# Designing a minibinder against S-adenosylmethionine decarboxylase proenzyme

The target is S-adenosylmethionine decarboxylase proenzyme from Flammeovirga.

Target sequence: MSFYKGEEIFLGKQLLGELYSCNHVALNNPEDVKVLMEEAAVKANATIVQSVFHHFSPHGVSGVVVIQESHFAIHTWPEHNFVSVDFYTCGSTAFPEKAMDYLVEVLQPASYDLKEVNRGDLHKIEEIADHTANKSLK

Starting binder: SAEEVEKIIEKVSRIQIKLHKIDLKVLLKIKKKPSEEDKKIYEALDEAIEILVKINKKLFKEYKKLLNQ

Every structure and effect here comes from a computed assessment of the interface, not from measurement.

1. How does E10S+S13M+R14K change affinity for the target? It is predicted to lower it, so the starting binder remains the parent sequence. Binder M13 rests against target V25 as serine did, and position 10 stays marginal. Lysine at binder position 14 keeps arginine's charge but not its salt bridge to target D32, while binder H20 loses target L36 and V106. These losses may explain the decline.

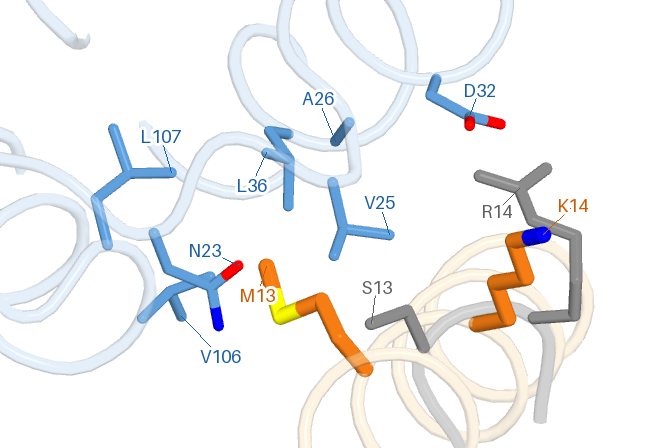
S13M and R14K near target V25, A26 and D32, with old side chains in gray, new ones in orange and target residues in blue. In every panel, a dashed line is a polar contact in that particular model; only those that persist from model to model count as bonds in the text.

2. Is Q16E+F60W bad news for binding? No, good news: predicted binding rises, and both mutations enter the parent sequence. Binder Q16 only grazed target V106, whereas E16 hydrogen-bonds to target H24. Binder F60 had no lasting partner, whereas W60, with a larger ring that can donate a hydrogen bond, lies against target N23 and bonds to its backbone. Either mutation, or both, could supply the gain.

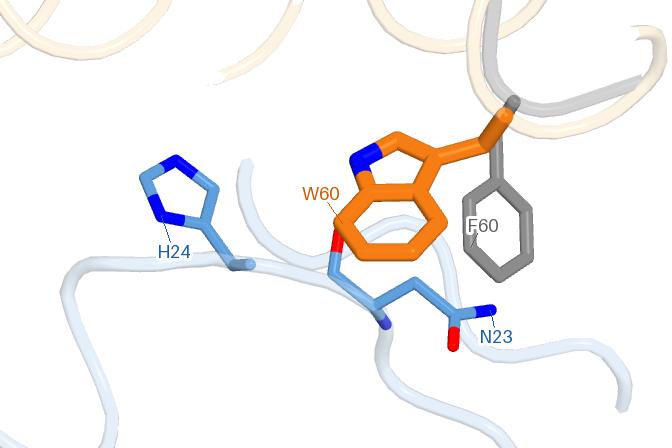
F60W beside target N23 and H24.

3. True or false: does E16A make this a weaker binder? True, it is predicted to be far weaker, and E16 stays. Alanine cannot hydrogen-bond to target H24, and farther along the helix, binder D23 and L27 lose their hold on target K43. Because this mutation comes alone, it shows that the glutamate matters, perhaps by keeping the helix seated.

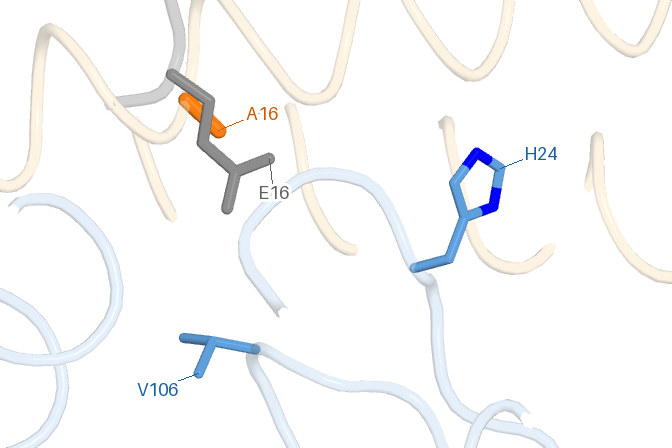
E16A beside target H24 and V106.

4. What consequence does L27Y+D46Y have for binding? Modelled binding becomes much weaker, and the pair is dropped. In the parent sequence, L27 lies against target V42 and K43, and binder D46 forms a salt bridge with that lysine. The variant cannot be placed reliably on the target, so crowding by the tyrosines and loss of the charge pair are only possible causes.

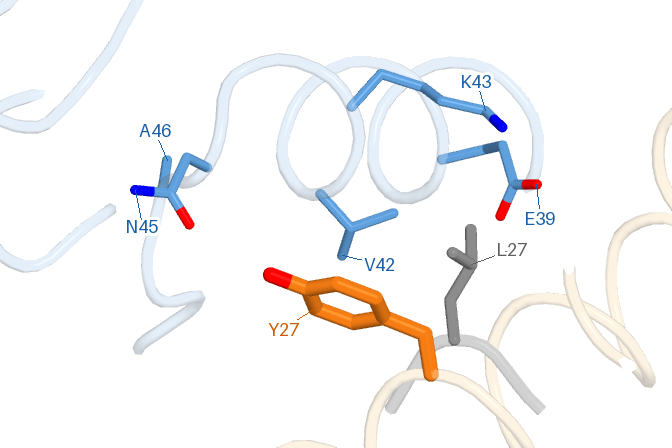
L27Y near target E39, V42 and K43.

5. Is binding enhanced by V53M? No, it is predicted to be essentially unaltered, and valine stays. Binder V53 touches target Q108; the longer methionine reaches target E105 and V106, while its backbone hydrogen-bonds to Q108. Extra contacts need not bring extra benefit.

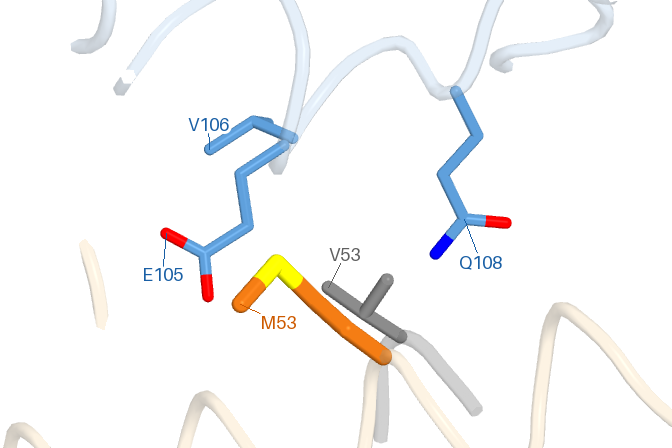
V53M beside target E105, V106 and Q108.

6. Does E16D+I17Y+L24I make the association less stable? Yes, far less stable by prediction, so the parent sequence stands. There, E16 bonds to target H24, I17 meets target H24 and D32, and L24 covers target V35, E38 and E39. A shorter acid, a bulky ring or altered branching could each spoil that fit, but the variant's position is too uncertain to say which does.

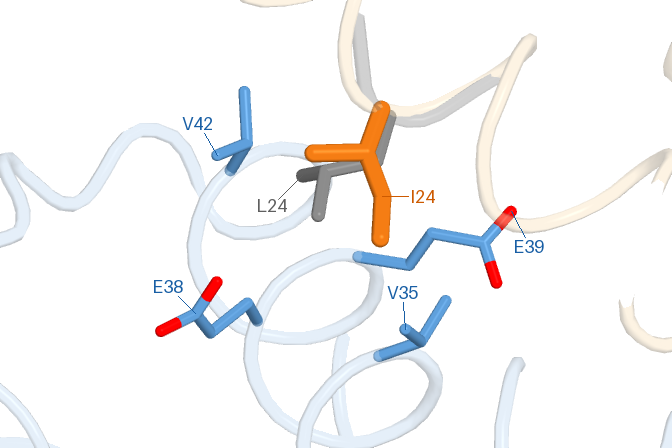
L24I, with the variant laid onto the earlier design's pose, near target V35, E38, E39 and V42.

7. How does D46L+I49L+K64N change affinity? It is expected to lower it sharply, and none of the three is kept. Leucine at binder position 46 cannot form aspartate's salt bridge to target K43, and binder D23 loses its bridge to that lysine too. Binder position 49 gives up faint contacts with target E39 and Y102, as does 64 with target N23. Stripping the lysine of its acidic partners is a plausible cost, though this step does not isolate it.

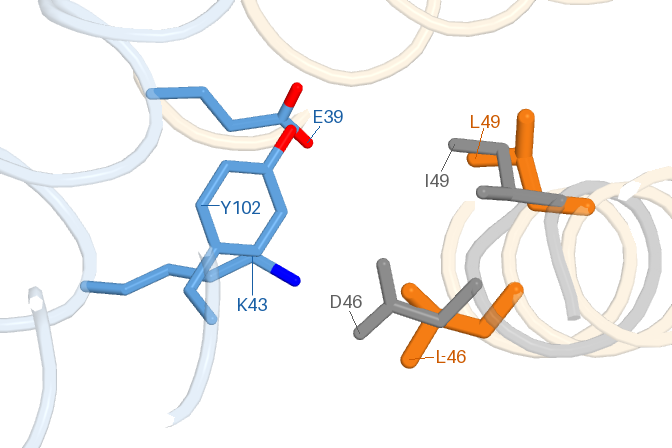
D46L and I49L near target E39, K43 and Y102.

8. Is E16R+K64Q bad news for binding? Yes, predicted binding suffers greatly, and the parent sequence is unchanged. Binder R16 still hydrogen-bonds to target H24 and adds a bond to the backbone of target V106. However, binder W60 loses its backbone bond to target N23, and Q64 lacks lysine's slight touch there. A bond to the histidine is apparently not enough; charge or length at position 16 may also count.

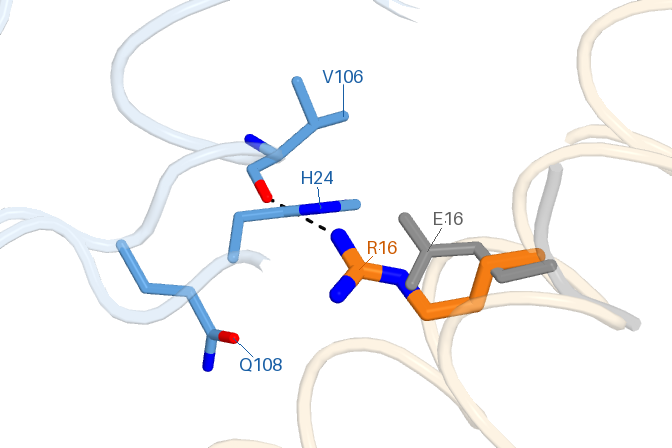
E16R near target H24, V106 and Q108.

9. True or false: does S13D weaken the binder? False, its computed binding barely shifts, and serine stays. Binder D13 keeps serine's contact with target V25, bonds to that residue's backbone and also meets target H24. Meanwhile, binder R14 loses its salt bridge to target D32, so gain and loss may cancel.

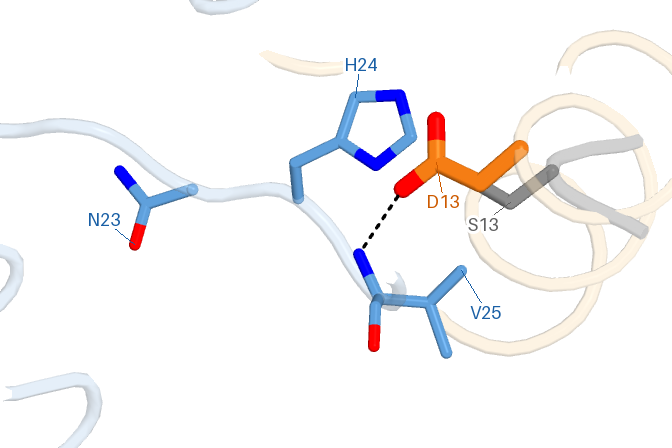
S13D beside target N23, H24 and V25.

10. What does D23W+W60T do to binding? It becomes much weaker in the prediction, and both mutations are discarded. Binder D23 had paired with target K43, although close to the like-charged target E39, and binder W60 had held target N23. Threonine lacks tryptophan's reach, and a large ring may crowd position 23, but there is no trustworthy arrangement of the complex to check either idea.

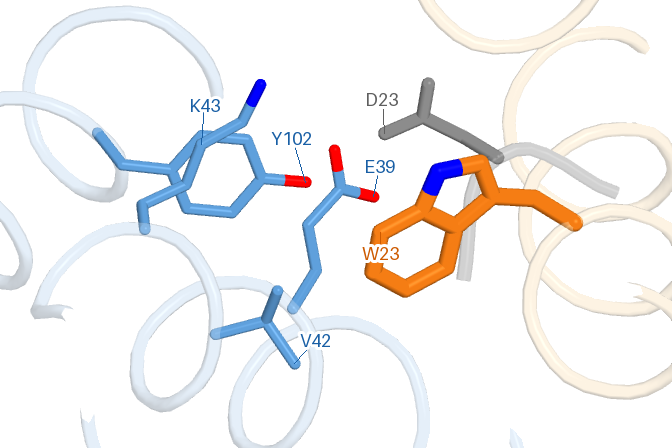
D23W near target E39, V42, K43 and Y102.

11. Is binding enhanced by L24H+W60T? No, it is predicted to be greatly diminished, and the parent sequence stands. A polar histidine replaces the binder leucine that covered target V35, E38 and E39, and again the binder's placement is uncertain. Sharing W60T with the previous step casts suspicion on losing the tryptophan's grip on target N23, although neither step tests that alone.

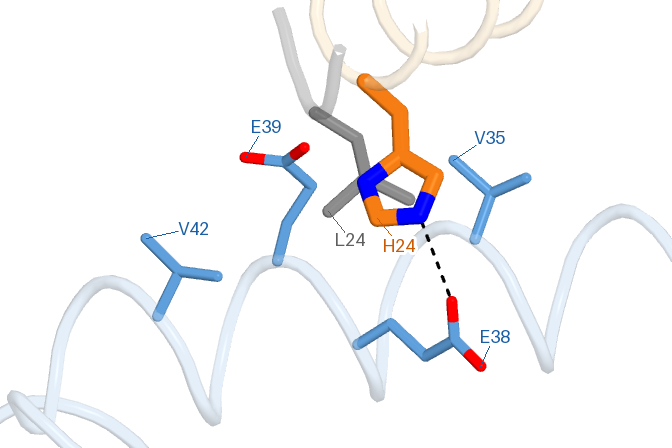
L24H near target V35, E38, E39 and V42.

12. Does I17M make the association less stable? No, the modelled association becomes more stable, and M17 joins the parent sequence. Binder I17 lay against target H24 and D32. Methionine leaves the histidine, keeps D32 and reaches target V35 and L36. Its flexible, unbranched chain probably fits this nonpolar patch of the target helix better.

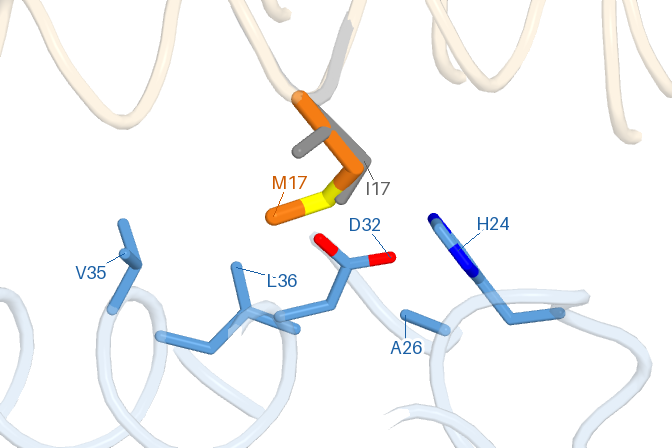
I17M among target H24, A26, D32, V35 and L36.

13. How does K29R+K31Q change affinity? The prediction leaves it about the same, and neither mutation is adopted. Binder position 29 has no lasting target contact with either side chain. Binder Q31 preserves lysine's hydrogen bond to the backbone of target A46 but loses target T47, which suggests that a neutral donor can serve here.

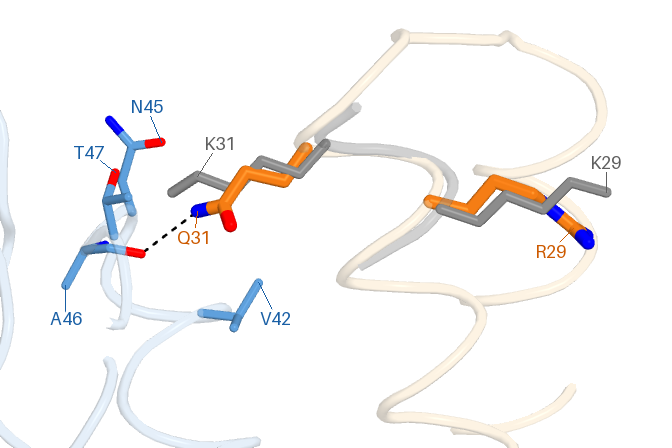
K31Q and K29R with target V42, N45, A46 and T47.

14. Is I8K+D23V+A48K bad news for binding? No, predicted binding rises, and all three enter the parent sequence. Binder D23 pressed a negative charge against target E39, whereas valine only brushes it, plausibly relieving repulsion. Binder M17 gains target A26, and binder K31 and N56 bond to the backbones of target N45 and N23, respectively, although binder D46 loses its bridge to target K43. Binder positions 8 and 48 have no steady target partner before or after, but their added positive charge could help indirectly.

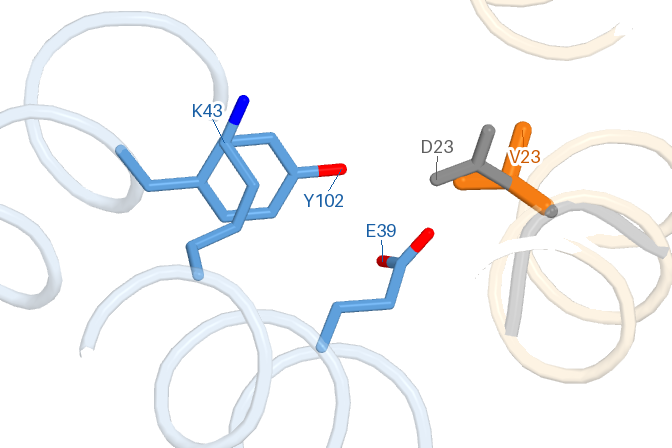
D23V near target E39, K43 and Y102.

15. True or false: does I9V+M17F+V23F weaken the binder? True, computed binding is far weaker, and the mutations are dropped. Binder position 9 still only skims target V25. Binder F23 spreads from target E39 to K43 and Y102, but F17 misses methionine's contact with target V35, and binder N56 and W60 lose their bonds to the backbone of target N23. The rigid rings may shift the binder out of place.

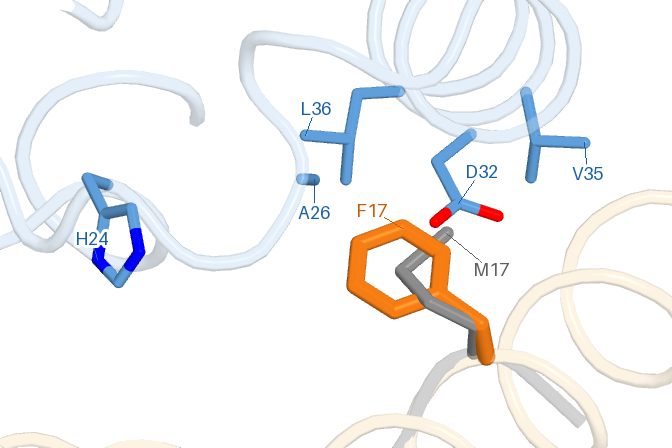
M17F among target A26, D32, V35 and L36.

16. What consequence does K64G have for binding? Essentially none is predicted, and lysine stays. In the parent sequence, K64 now hydrogen-bonds to target N23, while glycine makes no lasting contact. That bond seems dispensable, perhaps because binder N56 and W60 already hold the same residue.

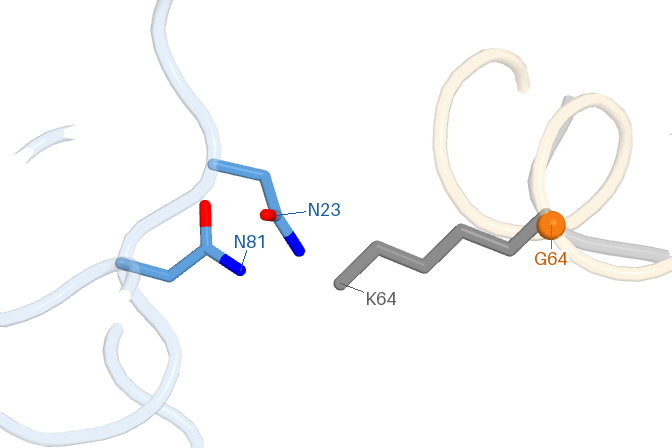
K64G near target N23 and N81.

17. Is binding enhanced by E16Q+M17L+L24F? No, predicted binding is greatly diminished, and the variant is set aside. Binder Q16 keeps the bond to target H24 but has no charge. Binder L17 trades target V35 for H24, and binder F24 leaves target E39 for V42 and I48 while keeping E38. Binder N56 also loses its bond to target N23. Lost charge and altered packing could both contribute.

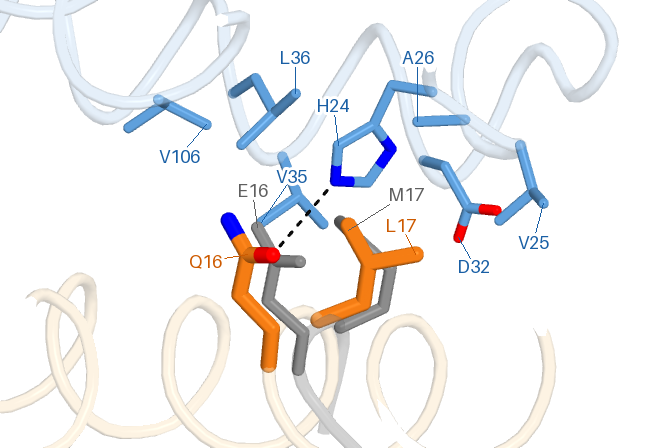
M17L and E16Q near target H24, A26, D32, V35 and L36.

The best design is the one from step 14. It carries I8K+Q16E+I17M+D23V+A48K+F60W and is predicted to bind far better than the starting binder.

Final sequence: SAEEVEKKIEKVSRIEMKLHKIVLKVLLKIKKKPSEEDKKIYEALDEKIEILVKINKKLWKEYKKLLNQ

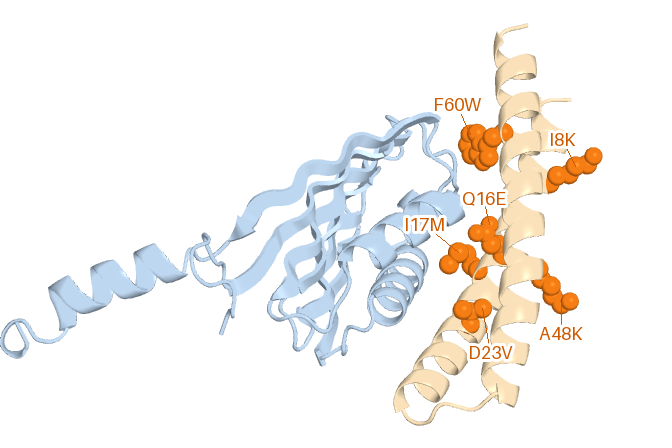
The whole final complex, with the target in pale blue, the binder in pale orange and side chains that differ from the start as orange spheres.

So what does this target want from a binder? The predictions most clearly favor glutamate at binder position 16, facing target H24, and methionine at 17, reaching target V35 and L36. On evidence from combined mutations, they also favor tryptophan at 60 against target N23, a small uncharged side chain at 23 beside target E39, and leucines at 24 and 27 along the target helix. Binder H20, bonded to target E39 and Y102, and binder Y42, bonded to target K43, also support the modelled interface, though neither is tested by mutation.

The predictions show little to gain from extra contacts at binder positions 13 or 53, and they tolerate glutamine at 31 and glycine at 64. They argue against alanine at 16 and, less certainly, against other replacements of that glutamate, threonine at 60, and aromatic rings at 17, 23, 24, 27 or 46.